Designing a minibinder against a CobE/GbiG domain protein

Our target is a CobE/GbiG C-terminal domain-containing protein from Alphaproteobacteria, or possibly just one domain of it.

Here is the target sequence: MIVAGFGFTTSATLDSLKQALDATGYAMQIDGVATAADKTQTPAFVDFAKTQDCAVFKVATTEIEAAQTQTQSPISTRERGTGSVAEAAALSAAGPGATLIVSRQISNDRMATCAIAKGPNL

And here is the starting design, a minibinder of 71 residues: SERNKRVRVTIKILTEADYERLLARFIPVNGESFEGGVLRIREPKYRADAFIAWLRANRFSFRVLEEVVLQ

Here is the predicted structure of the unmutated complex.
Amino acid sequence: MIVAGFGFTTSATLDSLKQALDATGYAMQIDGVATAADKTQTPAFVDFAKTQDCAVFKVATTEIEAAQTQTQSPISTRERGTGSVAEAAALSAAGPGATLIVSRQISNDRMATCAIAKGPNL
Amino acid sequence: SERNKRVRVTIKILTEADYERLLARFIPVNGESFEGGVLRIREPKYRADAFIAWLRANRFSFRVLEEVVLQ
């Protein structure tokens, strides 16, 4: 399963999320979309998810935090991008053994980010 | 093509633990539902197949009850 994970601000729109997904180059290849559980009811995300005709996943804040702190160095986490909400949501939702195939990309308006993860083929 | 044809898939989640675990992860949208351990998804065939593979990879105990091609 190929999952697009999203991070976004309160100012993000449906277009912000679409721009972030388009920036990954995977807009036509995803099987699901994911974000932090506390952001899933944001109107922009709800509207965006309705347009994607795919699975919609939520990721608990504790899972995002665990993924962001999994490196052995806090400084390395910031610099390596593993601390991204978009990347953490994509990896967690894609499942155990998932790999990041596109690191965090940013919408043109800078209000949303998107990363792409792939779960194991079975 | 067949991969882009829309399907409705009815899936029974077989254990309470897996029902709760799926509730914590999955959000039904676009006329989908997840009630009483029964999940109904509505997607293009290739995405529905990927979702079923995802259930297997995440070790959910489930049974596909029905798959219907939508027009």
């Amino acid at each position: 399963m190929i999952v697009a994970g999203f991070g976004f601000t309160t100012s993000a729109t449906l277009d912000s999320l679409k721009q972030a997904l388009d920036a990954t180059g995977y807009a036509m290849q995803i099987d699901g979309v994911a974000t932090a559980a506390d952001k899933t009811q944001t109107p922009a995300f709800v509207d965006f998810a309705k347009t994607q005709d795919c699975a919609v996943f939520k990721v608990a804040t504790t899972e995002i935090e665990a993924a962001q702190t999994q490196t052995q160095s806090p400084i390395s986490t910031r610099e390596r991008g593993t601390g991204s909400v978009a990347e953490a949501a994509a990896l967690s939702a894609a499942g155990p053994g998932a790999t990041l195939i596109v690191s965090r990309q940013i919408s043109n308006d800078r209000m949303a980010t998107c990363a792409i993860a792939k779960g194991p083929n079975l | 093509s067949e991969r882009n044809k829309r399907v409705r898939v009815t899936i029974k989640i077989l254990t309470e633990a897996d029902y709760e675990r799926l509730l914590a992860r999955f959000i039904p949208v676009n006329g989908e539902s997840f009630e009483g351990g029964v999940l109904r998804i509505r997607e293009p065939k290739y995405r529905a197949d990927a979702f079923i593979a995802w259930l297997r990879a995440n070790r959910f105990s489930f049974r596909v009850l029905e798959e219907v091609v939508l027009q």

The site centres on a target strand running from Ala55 to Val59, which offers backbone hydrogen bonds and the nonpolar side chains of Val56 and Phe57. Around it, loops contribute Met1, Ile30, Asp31, Asp53 and Cys54, and helices add residues such as Thr40, Glu63 and Ala93. The binder meets this surface mainly with two helices, a loop and its third strand.

Nothing here is measured: the structures are predictions, and every change in binding is a computational model's judgement of them. Each variant is built on the best design so far, the incumbent, and compared with it.

We begin with I27D, which ranks worse than the starting design. In the binder's loop, Ile27 lies against target Thr40, Val56 and Lys58. Aspartate keeps the backbone hydrogen bond with Val56 and adds a salt bridge to Lys58, but gives up the packing against Thr40 and Val56. Other contacts shift too, though the likely lesson is that a charge pair does not repay the lost nonpolar contact. Ile27 stays.

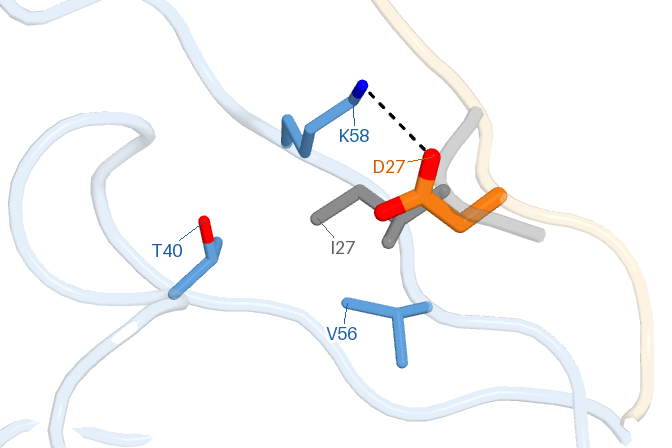
I27D beside target Thr40, Val56 and Lys58, with the old side chain in gray, the new one in orange and the target's residues in blue. Each close-up shows one of several predicted models, with close polar atoms joined by dashes; the discussion ignores those that don't recur across predictions.

L23Y+E43D is predicted to destabilize the complex greatly. Leu23, in the binder's first helix, makes a backbone hydrogen bond to target Lys58, which the tyrosine only grazes. Glu43, in the third strand, rests on target Cys54 and hydrogen-bonds to the backbone of Ala55; aspartate, one carbon shorter, does neither. Either loss could matter, and both substitutions are dropped.

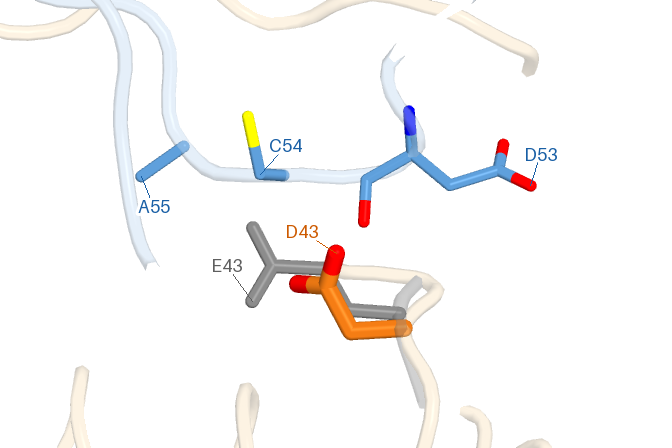
E43D with target Asp53, Cys54 and Ala55.

With E43L+R47K, the modelled interaction gets much stronger. Leu43 forgoes the hydrogen bond to target Ala55 but still sits against Cys54. In the binder's second helix, Arg47 hydrogen-bonds to the backbones of target Ile30, Gln52 and Asp53 and leans on Asp31 and Cys54; in this prediction, lysine keeps just the bonds to Ile30 and Asp53. Added contacts therefore do not explain the gain. Removing a negative charge near the target's acidic loops may help, but we cannot separate the substitutions. This variant becomes the incumbent.

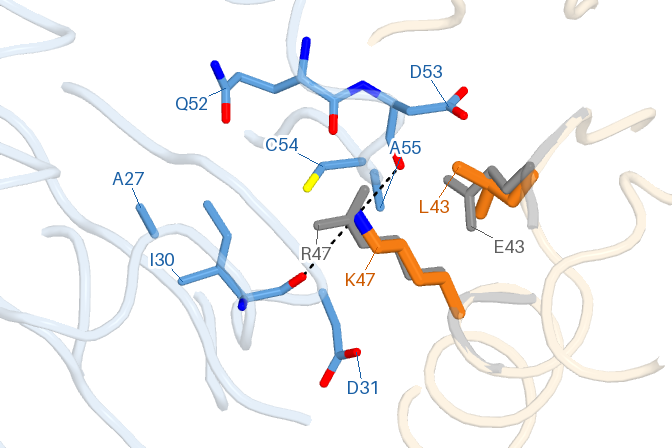
E43L+R47K among target Ile30, Asp31, Gln52, Asp53, Cys54 and Ala55.

K5R leaves the ranking essentially unchanged. This binder loop position makes no lasting contact with the target as either lysine or arginine, and the charge is the same. We keep Lys5.

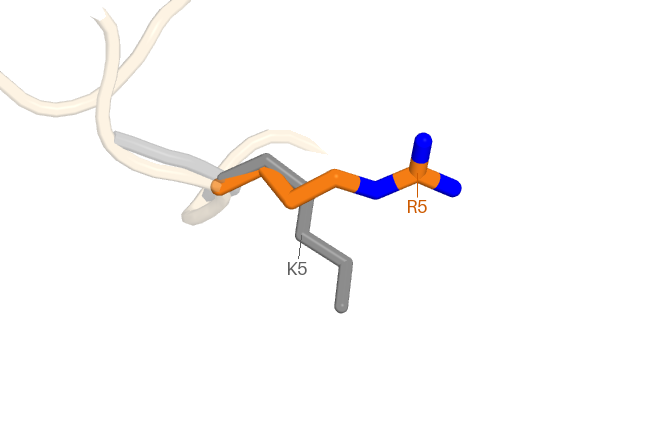
K5R, with no target residue near enough to be drawn.

K47H is inferior by the score. Like lysine, histidine hydrogen-bonds to the backbones of target Ile30 and Asp53, and it also touches Cys54, so the contacts offer no obvious cause. Histidine is mostly neutral, however, and a full positive charge plausibly suits these carbonyls and aspartates better. Lys47 remains.

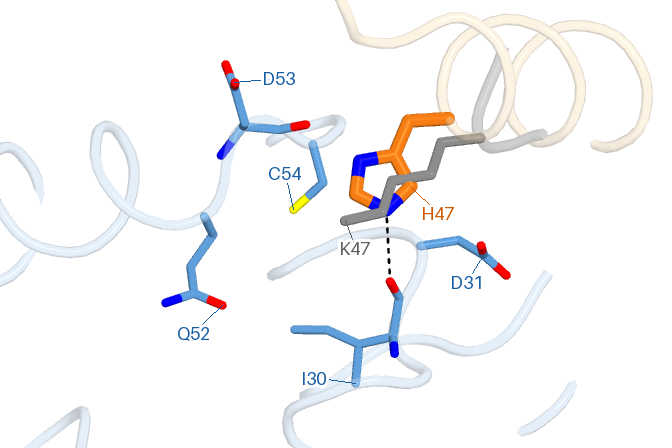
K47H with target Ile30, Asp31, Gln52, Asp53 and Cys54.

F51Y+R56M ranks about level with the incumbent. Both positions are in the binder's second helix. Phe51 nestles against target Met1, Ala55 and Phe57, and the tyrosine ring does likewise. Position 56 has no consistent partner before or after. Neither substitution is carried forward.

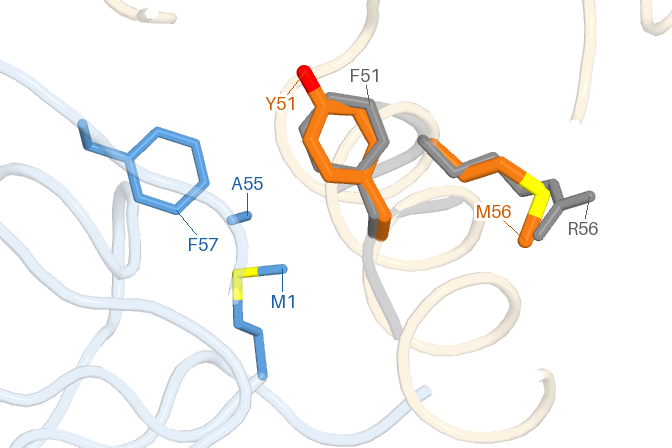
F51Y+R56M with target Met1, Ala55 and Phe57.

R6M is predicted to stabilize the complex. Arg6, in the binder's first strand, forms a salt bridge with target Asp53, whereas methionine hardly reaches that residue. The contacts do not account for the improvement. One possibility is that the bridge earns less than it costs to immobilize arginine and strip water from the charges. Met6 joins Leu43 and Lys47 in the new incumbent.

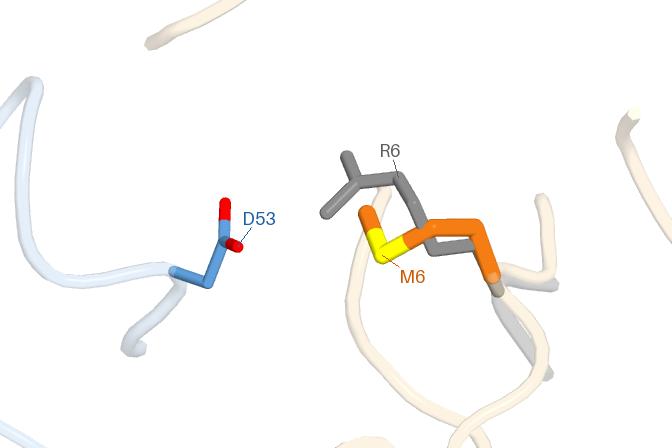
R6M next to target Asp53.

A24I makes no appreciable difference to the score. In the binder's first helix, alanine and isoleucine both merely brush target Lys58, so the extra bulk apparently finds nothing to fill. Ala24 is retained.

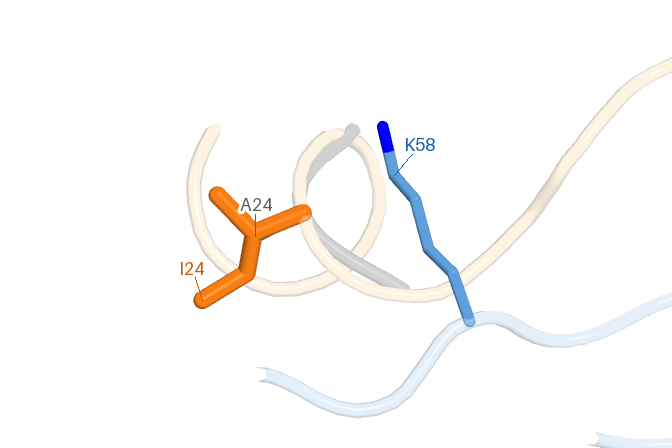
A24I next to target Lys58.

With Y46Q+A53F, the modelled interaction is about as strong as before. In the binder's second helix, position 46 loses a faint contact with target Asp31. Ala53 scarcely meets target Leu122, while phenylalanine settles against both Asn121 and Leu122; binder Arg25 also gains a hydrogen bond to the backbone of target Ser92. These extra contacts bring no net benefit, perhaps because they are peripheral, and the incumbent stands.

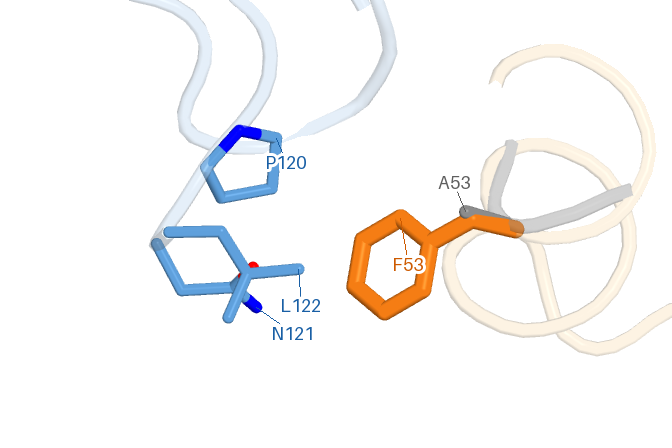
A53F with target Pro120, Asn121 and Leu122.

W54L ranks far worse. Trp54, in the binder's second helix, lies against target Met1 and Phe57 and hydrogen-bonds to the backbone of Ala93. With leucine, the binder cannot be placed reliably, so we have no new contacts to interpret. Leucine lacks both the broad ring and its hydrogen-bond donor, which suggests that tryptophan anchors the interface through one or both. We keep Trp54.

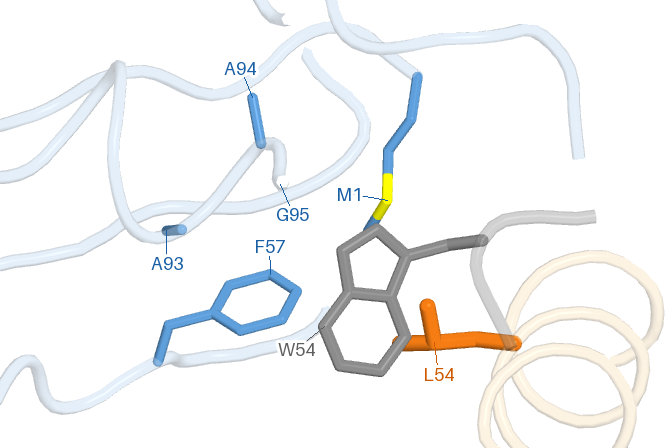
W54L with target Met1, Phe57, Ala93, Ala94 and Gly95.

For L43D+F51W, the modelled interaction gets much weaker. Asp43 loses leucine's contact with target Cys54, while Trp51 still meets Met1, Ala55 and Phe57. Binder Pro44 also comes away from target Asp53, and binder Arg25 loses contacts with Phe57 and Lys58. An acid at position 43 may be repelled by the target's aspartates, in keeping with the earlier variants there, but the larger ring could also disturb the fit. The pair is discarded.

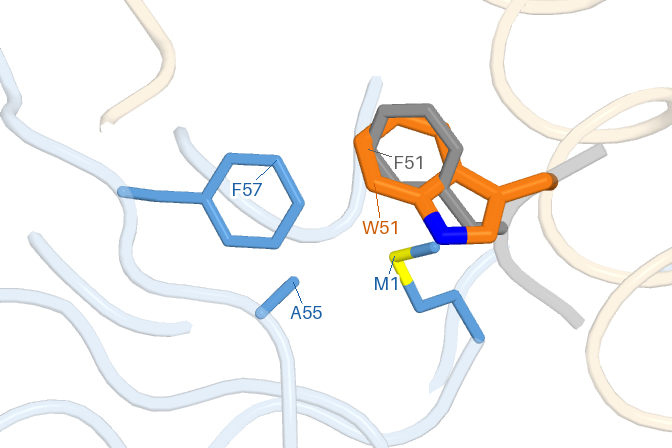
F51W with target Met1, Ala55 and Phe57.

I27L+A53E is far inferior by the score. Leu27 preserves the packing against target Thr40 and Val56 and the backbone bond to Val56, but no longer rests on Lys58. Binder Glu53 loses alanine's marginal contact with target Leu122. Elsewhere, binder Arg25 trades a hydrogen bond to Lys58 for one to Ser92, and binder Asn30 gains one to Cys54. These modest shifts do not clearly explain so large a drop; the altered branching, the added negative charge or both may be responsible. Neither substitution is kept.

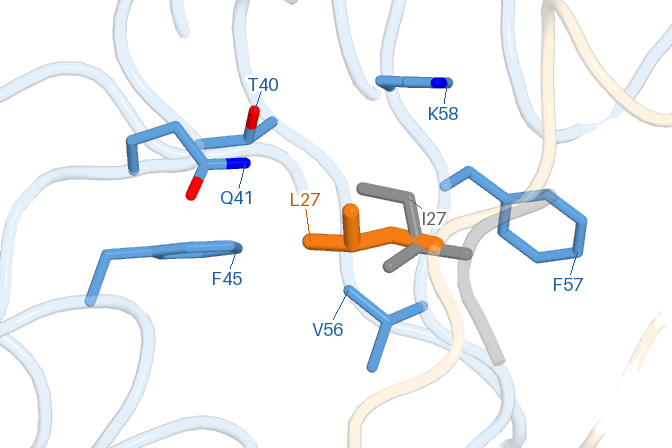
I27L among target residues including Thr40, Val56, Phe57 and Lys58.

F51Y on its own ties, roughly, with the incumbent. The binder's ring again contacts target Met1, Ala55 and Phe57, and binder Asn30 picks up a hydrogen bond to the backbone of target Lys50. The patch seems to accept the hydroxyl without rewarding it, and Phe51 stays.

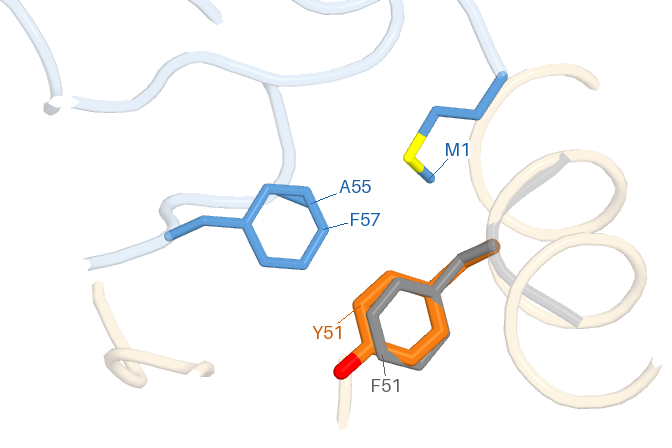
F51Y with target Met1, Ala55 and Phe57.

A50T is predicted to leave the stability of the complex much as it is. Ala50, in the binder's second helix, touches target Asp31, and threonine reaches Met1 as well. Binder Met6 and Asn30 gain contacts, while Lys47 loses its packing against target Asp31. There appears to be room for a slightly larger residue, but no advantage, so alanine remains.

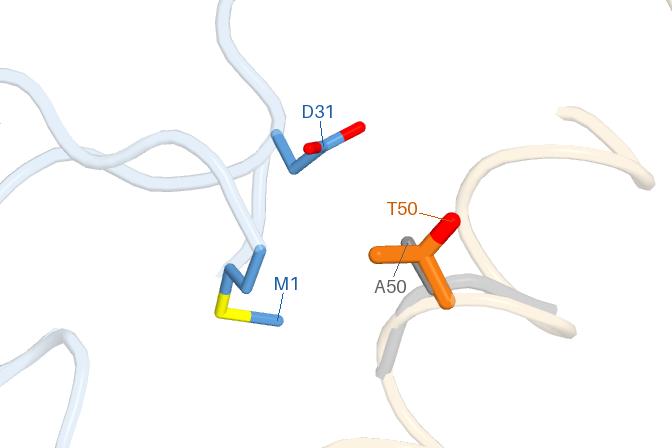
A50T with target Met1 and Asp31.

R25V ranks about the same as the incumbent. Arg25, in the binder's first helix, looks busy: it lies on target Phe57, forms a salt bridge with Glu63 and hydrogen-bonds to the backbone of Lys58. Valine retains only the bond between its own backbone and that of Lys58. We can infer that arginine's side-chain contacts are worth little on balance. With nothing gained, Arg25 stays.

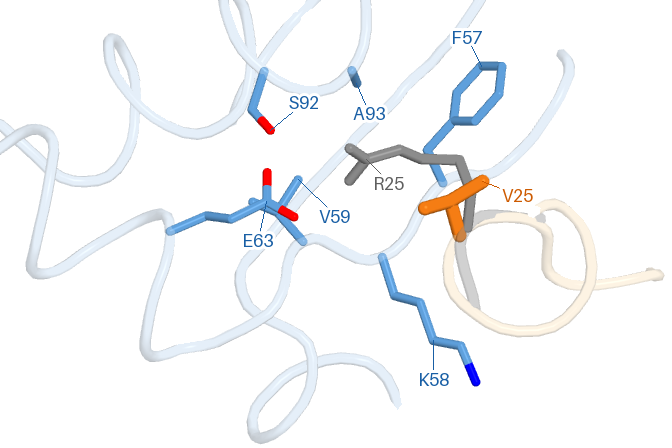
R25V among target residues including Phe57, Lys58 and Glu63.

K47L+N58Q is predicted to destabilize the complex severely. In the incumbent's structure here, Lys47 hydrogen-bonds to the backbones of target Ile30, Gln52 and Asp53 and lies against Asp31 and Cys54. Leucine keeps the packing but loses all those bonds. Binder position 58, further along the helix, only skims target Ala94, Gly95 and Pro96 with either residue. Losing the charged donor is the likelier cause, consistent with K47H, although N58Q is not tested alone. The variant is set aside.

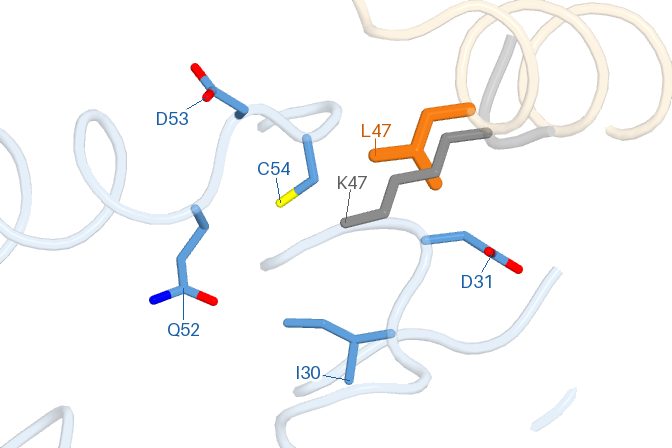
K47L with target Ile30, Asp31, Gln52, Asp53 and Cys54.

The best design overall is therefore R6M+E43L+R47K. It ranks far better than the start, and its interface is predicted with confidence.

Here is its sequence: SERNKMVRVTIKILTEADYERLLARFIPVNGESFEGGVLRIRLPKYKADAFIAWLRANRFSFRVLEEVVLQ

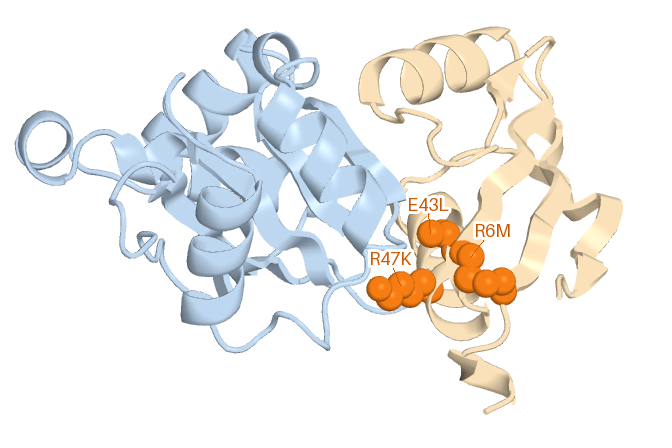
The whole final complex, with the target in pale blue, the binder in pale orange and the side chains of R6M+E43L+R47K as orange spheres.

So what does this target want from a binder? The predictions favor aromatic rings over target Met1 and Phe57: tryptophan at binder position 54, which also bonds to the backbone of Ala93, and phenylalanine or tyrosine at 51. At the target's acidic loops, they favor lysine at binder position 47, donating hydrogen bonds to backbone carbonyls, together with leucine at 43 against target Cys54. Along the target strand, the favored design makes backbone hydrogen bonds to Val56 and Lys58, with isoleucine at binder position 27 supplying nonpolar packing.

The predictions argue against leucine at binder position 54, aspartate at 27 and loss of the positive charge at 47. Acids at 43 also look unfavorable, although that evidence comes only from paired substitutions. Salt bridges earn little here: methionine outranks arginine at position 6, and valine matches it at 25. Nor does extra bulk at the rim bring a predicted gain, so the aromatic anchor, the charged donor and the fit along the strand deserve our attention first.